Nanobody design against a Strongyloidea AMMECR1 domain-containing protein

An arginine on a target loop was the site's most distinctive residue, touched by all three CDRs of the starting nanobody. Nearby lay a strand with exposed backbone and a hydrophobic patch. The target was an AMMECR1 domain-containing protein from Strongyloidea, possibly a single domain of it.

Target sequence: MTGGAASVDMAVFCFDVIAAAVNNHSDPPVPPSIPNDKFPLFVTWKKGSHRRLRGCIGTFSQLHLHTGLRDYAITSAFHDSRFDPVRKEEIPHLHCGVSLLIKFESAHDYMDWTIGMHGIRIHFMDGSIRRDAVYLPEVAYEQGWDHLETINNLIEKGGYRGRIDEGFRLSLQVTRFQSSKVMISYDEYMRYKRALK

Starting nanobody: DVQLVESGGGLVQPGGSLRLSCAASGDTSSIYVMGWYRQAPGKQRELVATIFNNGRTRYADSVKGRFTISRDNAKNTVYLQMNSLRPEDTAVYYCNALAKLSYAYTLSYWGQGTLVTVSS

A model of the two together, with the target as the first chain:
Amino acid sequence: MTGGAASVDMAVFCFDVIAAAVNNHSDPPVPPSIPNDKFPLFVTWKKGSHRRLRGCIGTFSQLHLHTGLRDYAITSAFHDSRFDPVRKEEIPHLHCGVSLLIKFESAHDYMDWTIGMHGIRIHFMDGSIRRDAVYLPEVAYEQGWDHLETINNLIEKGGYRGRIDEGFRLSLQVTRFQSSKVMISYDEYMRYKRALK
Amino acid sequence: DVQLVESGGGLVQPGGSLRLSCAASGDTSSIYVMGWYRQAPGKQRELVATIFNNGRTRYADSVKGRFTISRDNAKNTVYLQMNSLRPEDTAVYYCNALAKLSYAYTLSYWGQGTLVTVSS
């Protein structure tokens, strides 16, 4: 895998990790096809034919994929406090998603990103307080926001309660980024496992 | 970023009570779930209790009727009232907060932990 692209191998590994955990087996080895580069990542579990959210935890910290995928497969399945831990009997009904955050770039200003393609992170000073906030790539699109609406909401999400004018918006340190995603069902996971032989 | 600071841990005799507190600071407007986990030596970290922004709560079976989670939204602080403590409640207790990034995607933040020891 290159360029931070999420791959089926990663989602297969996440399934292996939680399957081992519910059976009290030792941690599975990481497939050699998964490079150990660093990425921010999220692991998502969805359940059933309607793909209802079952757990999804991640981080903006740069993590080595080998430990990151293992840790967040576990965290999202068993330590998402919104849900009970995944049970062994649920696993055949799950879908696993892996999302890697990639292509972090300094943006020239708050307009220098593409709605529907980029997430954005801002850093700014609120008096002497350093603040930051982030939106994932899908947020502005799903909300129907333009660039101005998005940045104003993001400043408020960061805790700023003062006047937001064009001078303030132009003073922001803005980073844009993208995501690479894969989602597989348990049936796809099992087909993949059988084909590895 | 979100920072979580726990307090209230300590040594207590069986049958006693403790109240844990966890104060959240930083980018707290996106927090929508807070809770407590615990980890005893040699055991996996386990959920104790959670509380949602709408007031809904969830408890582990082992603590139902003895522990109560509550939240002060104005202070961004969650509390765990632990009554009728038993030696098996001995653990490091960790505060956890979930911050929403989008419908599905959530960040999870952890405190440093506070030790609770129940022994005579």

All structures were modelled, and effects on binding were predicted from those models rather than measured. Numbering runs sequentially along each chain and follows no antibody scheme. Each candidate was built on, and compared with, the best design so far, called the parent sequence.

The first candidate carried R58F+S102N. In CDR2, Arg58 had formed a salt bridge with target Asp84, bonded to the Ser81 backbone and touched Phe83, while Ser102 in CDR3 only grazed the target. With these changes, the complex was predicted to be far less stable. No reliable pose emerged, but phenylalanine could not have supplied arginine's polar bonds.

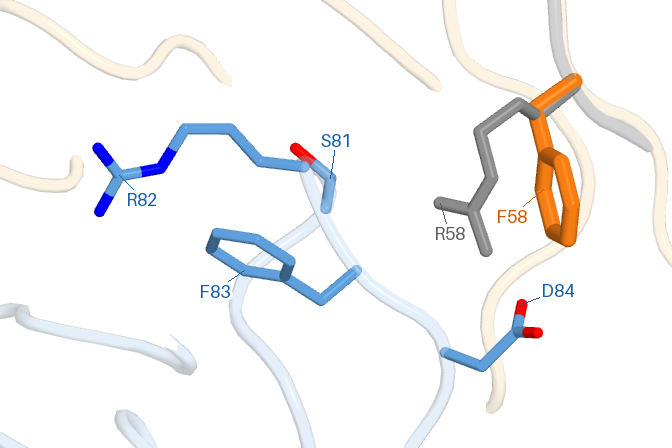
R58F overlaid on the earlier pose near target Ser81 to Asp84, with the old side chain gray, the new one orange and target residues blue. Dashes in these pictures mark polar contacts in a single prediction; the discussion ignores those that don't recur across predictions.

Y105T+L107R altered CDR3, where Tyr105 had lain against target Phe42, Cys56, Ser99 and Leu136, and Leu107 against Phe42, Thr59 and Phe60. On assessment, the binder was predicted to fall far short of the parent sequence. Its placement was uncertain; shrinking one side chain and charging the other probably suited this hydrophobic patch poorly.

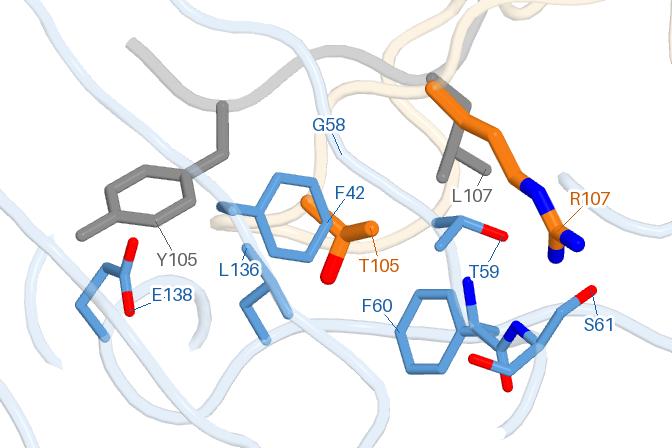
Y105T+L107R overlaid on the earlier pose near target Phe42, Phe60 and Leu136.

F52V+R58L replaced CDR2's Phe52, which had rested on target Arg82, and the salt-bridging Arg58. If both were made, binding was expected to be poorer. Val52 only brushed target Ser81 and Leu58 found no steady partner, so lost polar bonds may have contributed.

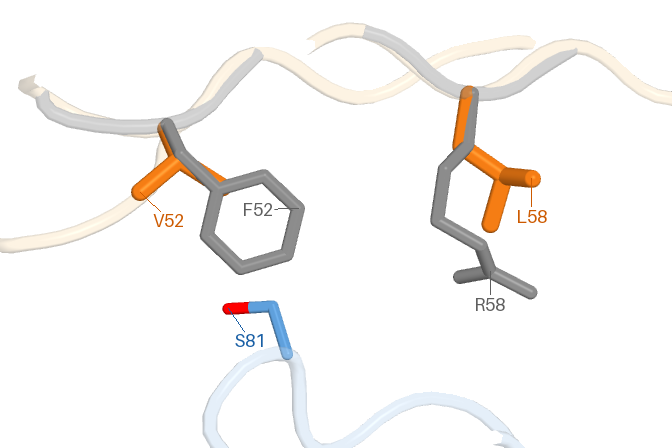
F52V+R58L near target Ser81, with the old binder overlaid on the new pose.

F52L+S108A again removed the ring beside target Arg82, along with a CDR3 serine that had touched target Ile57. With both in place, the binder was predicted to outperform the parent sequence, and they were carried forward. Leu52 merely skimmed target Ser81, but Ala108 made a backbone hydrogen bond with target Gly58 and met Tyr72. Binder Asp1 gained a salt bridge to target Arg121 and binder Gln44 a bond to target Asp27, while binder Tyr32 lost its bond to Arg82. The nanobody seemed to have shifted, perhaps seating CDR3 better along the strand.

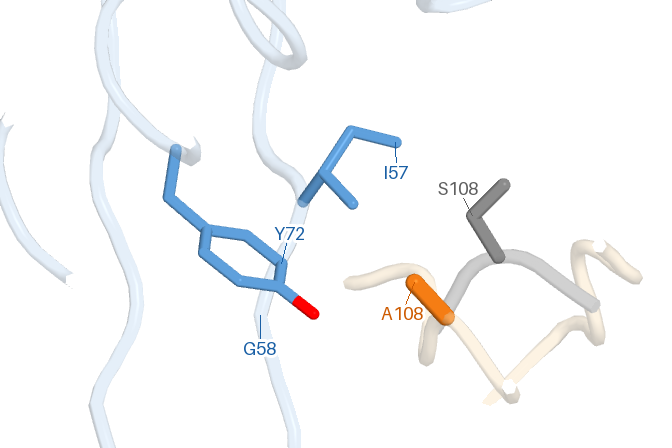
S108A beside target Ile57, Gly58 and Tyr72.

L52F+L101I restored the CDR2 ring in place of the lightly engaged leucine and altered CDR3's Leu101, which had touched target Phe42, Phe60, Val134 and Leu136 and bonded to Lys157 through its backbone. The predicted effect was a looser hold. Phe52 returned to target Arg82 and the Asp1 and Gln44 links vanished, suggesting that the shift had partly reversed. Ile101 lost Val134 and Lys157, perhaps because branching near the backbone altered its fit.

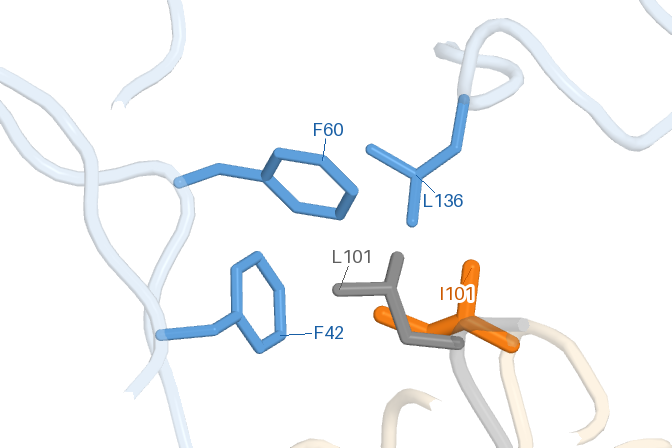
L101I near target Phe42, Phe60 and Leu136, with the old binder overlaid on the new pose.

Y32I+Y103F changed two neighbours of target Arg82: Tyr32 in CDR1 had leaned on it, and Tyr103 in CDR3 had bonded to it through the backbone. Introduced together, they gave a severely compromised predicted affinity. Ile32 still touched Arg82, but Phe103 lost the bond, and binder Ala108 and Trp110 left target Tyr72. A missing hydroxyl would not directly break a backbone bond, so the binder had probably moved.

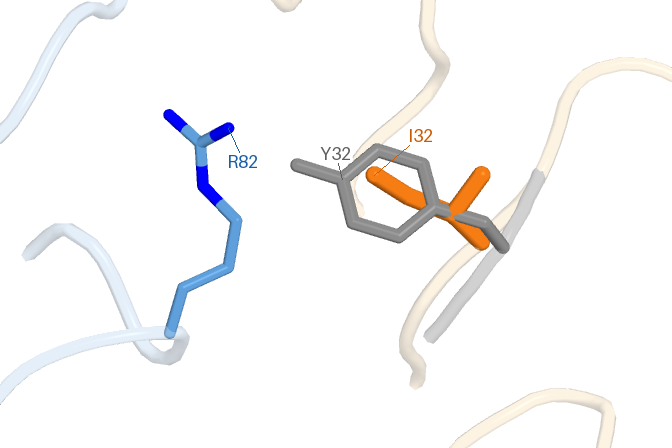
Y32I beside target Arg82, with the old binder overlaid on the new pose.

L101Q+L107M replaced both leucines that had covered target Phe42 and Phe60. Assuming both changes, the modelled complex was much less stable. Met107 kept leucine's partners, but Gln101 left both rings, retaining Leu136 and a bond to Lys157, and the contacts with target Tyr72 disappeared. A polar amide was probably poor cover for an aromatic surface.

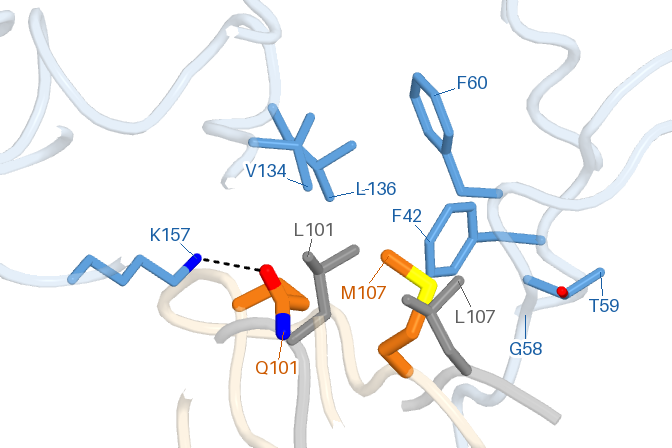
L101Q+L107M near target Phe42, Phe60, Leu136 and Lys157.

R56Y+L107A paired a CDR2 arginine that had lacked a steady partner with the leucine over target Phe42, Thr59 and Phe60. The candidate was computed to underperform the parent sequence badly. No dependable pose was found, though alanine was plausibly too small to fill leucine's space.

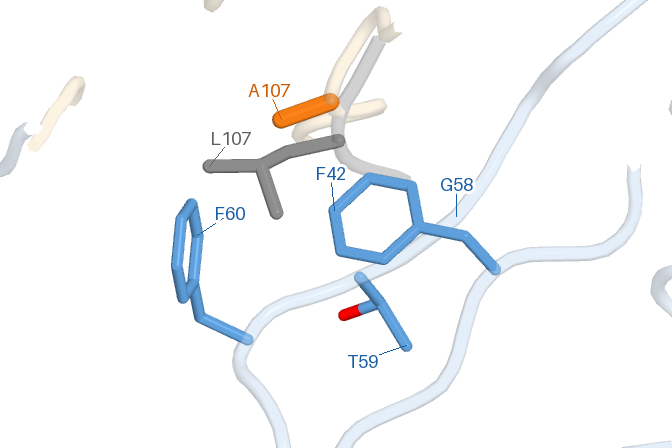
L107A beside target Phe42, Thr59 and Phe60.

L101M+L107E returned to the two leucines on the hydrophobic patch. If these changes were made, predicted binding was much poorer. Met101 kept most partners but lost target Leu136. Glu107 hydrogen-bonded to target Thr59 and the Phe60 backbone but left Phe42; those bonds probably could not repay the cost of stripping water from a carboxylate.

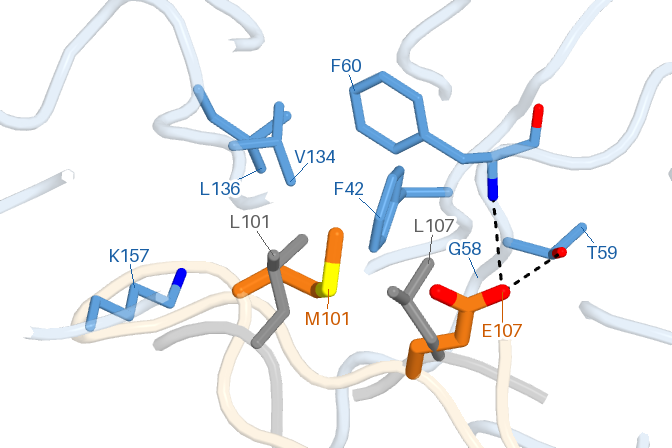
L101M+L107E near target Phe42, Thr59, Phe60 and Val134.

D27F+Y103F changed the binder's own Asp27, a CDR1 residue that had hardly reached target Asp132, and the tyrosine whose backbone bonded to target Arg82. With both in place, the binder was predicted to trail the parent sequence. Phe27 met target Gly158, and Phe103 kept the backbone bond this time. The contacts did not explain the decline.

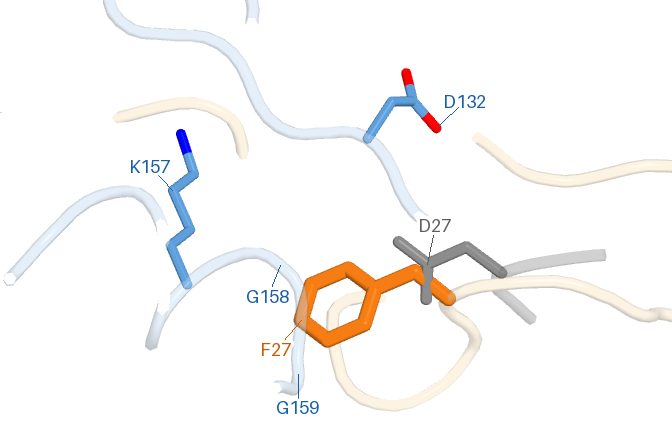
D27F near target Asp132, Lys157 and Gly158.

Y105F+A108Y altered Tyr105, which had nestled against target Phe42, Cys56 and Leu136, and Ala108, which had sat by Gly58 and Tyr72. The expected hold on the target was far looser. The model settled on no clear pose. A large ring at position 108 may have crowded the backbone pairing, although the hydroxyl lost at 105 could also have mattered.

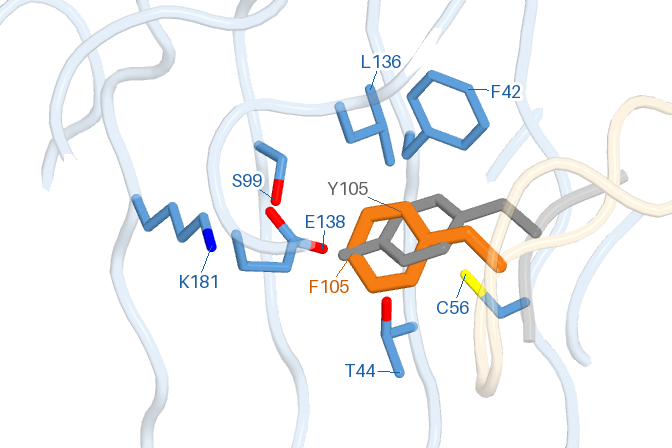
Y105F near target Phe42, Cys56, Ser99 and Leu136.

D27A+L107I trimmed the CDR1 aspartate near target Asp132 and reshaped the leucine on Phe42, Thr59 and Phe60. Introduced into the binder, the pair lowered predicted affinity. Ala27 made no steady contact, and Ile107 kept both rings but lost Thr59, hinting that shape mattered here as well as hydrophobicity.

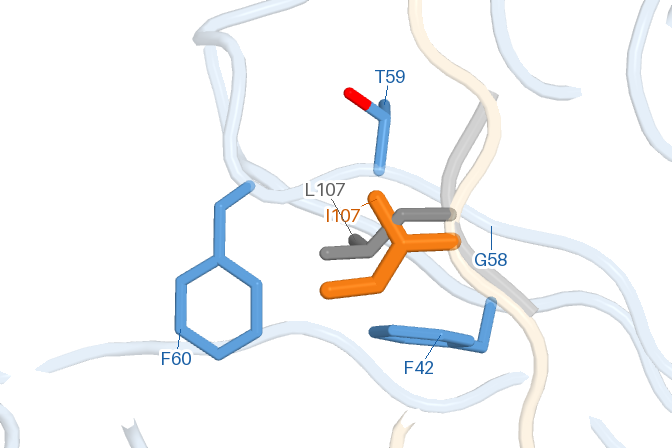
L107I beside target Phe42, Thr59 and Phe60.

A104L+L107Y enlarged two CDR3 residues. Ala104 had touched target Leu53 and bonded to Arg82 through its backbone, and Leu107 had occupied the hydrophobic patch. Assuming both changes, the complex was expected to be far less stable. No trustworthy pose resulted; excess bulk was a possible cause, but neither change was isolated.

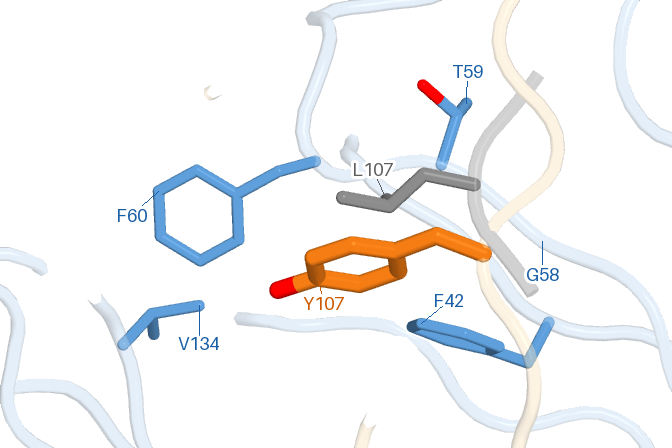
L107Y near target Phe42, Phe60 and Val134.

Y103E+A104E put acids at two CDR3 positions whose backbones had bonded to target Arg82, with Ala104 also touching Leu53. When assessed, the binder was predicted to outperform the parent sequence, and both changes were kept. The old contacts survived, Glu104 added a salt bridge to target Lys46, and framework Arg45 gained one to target Asp71. Negative charge probably suited the neighbourhood of Lys46 and Arg82, though the two glutamates' contributions were not separated.

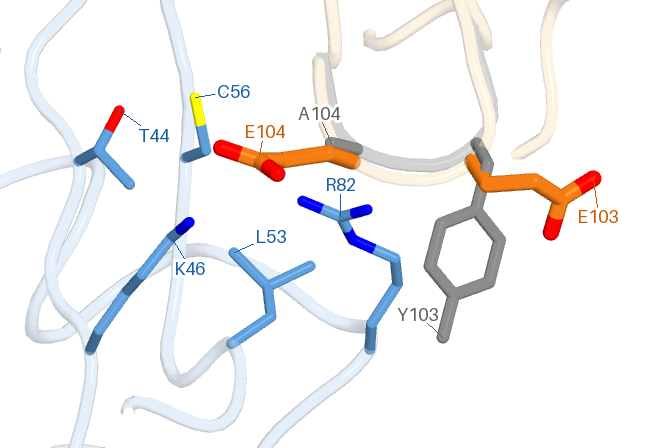
Y103E+A104E near target Lys46, Leu53 and Arg82.

Y32T+V33A shrank two CDR1 residues: Tyr32 had rested on target Arg82, and Val33 had grazed Ser81. If both were made, binding was predicted to be better, so this candidate became the parent sequence. Thr32 and Ala33 only brushed Ser81, binder Leu52 now settled against it, and the Arg45 salt bridge was lost. Smaller side chains may have let CDR2 approach the loop, but the contacts explained little of the gain.

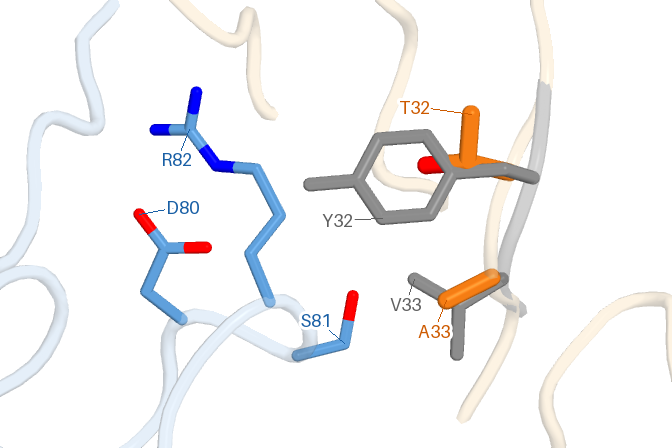
Y32T+V33A near target Asp80, Ser81 and Arg82.

L101I+E103Y changed the leucine that had touched target Phe42, Phe60, Leu136 and Lys157, and reverted the glutamate whose backbone bonded to Arg82. With both in place, the binder fell far behind the parent sequence in predicted binding. Tyr103 kept the backbone bond, but Ile101 lost Phe60 and Lys157. Isoleucine again seemed a poorer fit, and losing the negative charge may have added to the cost.

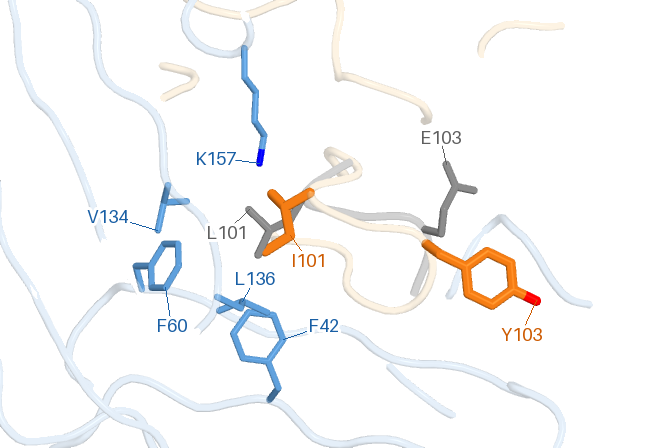
L101I+E103Y near target Phe42, Phe60, Leu136 and Lys157.

The best design overall carried Y32T+V33A+F52L+Y103E+A104E+S108A. It was predicted to bind far better than the starting nanobody, with a confidently modelled interface.

Final nanobody: DVQLVESGGGLVQPGGSLRLSCAASGDTSSITAMGWYRQAPGKQRELVATILNNGRTRYADSVKGRFTISRDNAKNTVYLQMNSLRPEDTAVYYCNALAKLSEEYTLAYWGQGTLVTVSS

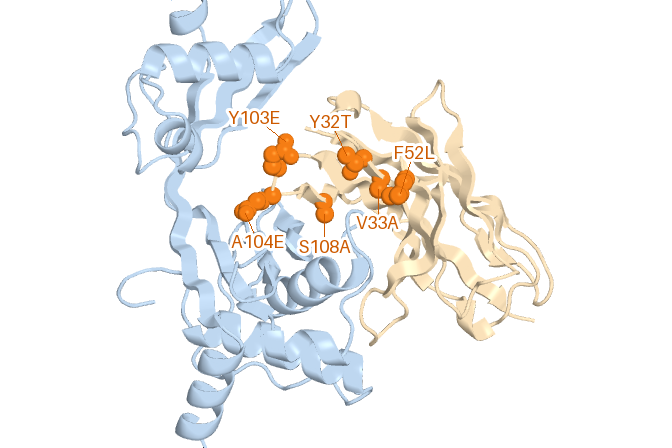
The final complex, with the target pale blue, the binder pale orange and side chains differing from the start as orange spheres.

The predictions favored an interface carried by CDR3. Binder Leu101, Tyr105 and Leu107 covered the patch around target Phe42, Phe60 and Leu136, while Thr106 and a small Ala108 paired their backbones with the Cys56 to Gly58 strand. Glutamates at binder 103 and 104 were favored near target Arg82 and Lys46, as were the smaller Thr32, Ala33 and Leu52 facing Ser81. Binder Arg58 was best retained, though it ended against target Pro85 without its salt bridge. Framework Asp1, Gln44 and Trp110 added polar links to target Arg121, Asp27 and Tyr72.

Because changes came in pairs, these preferences remained inferences. The predictions favored avoiding a bulky ring at binder 108 and any replacement of Leu101, Tyr105 or Leu107, where candidates with polar, charged or even closely similar side chains all lost ground.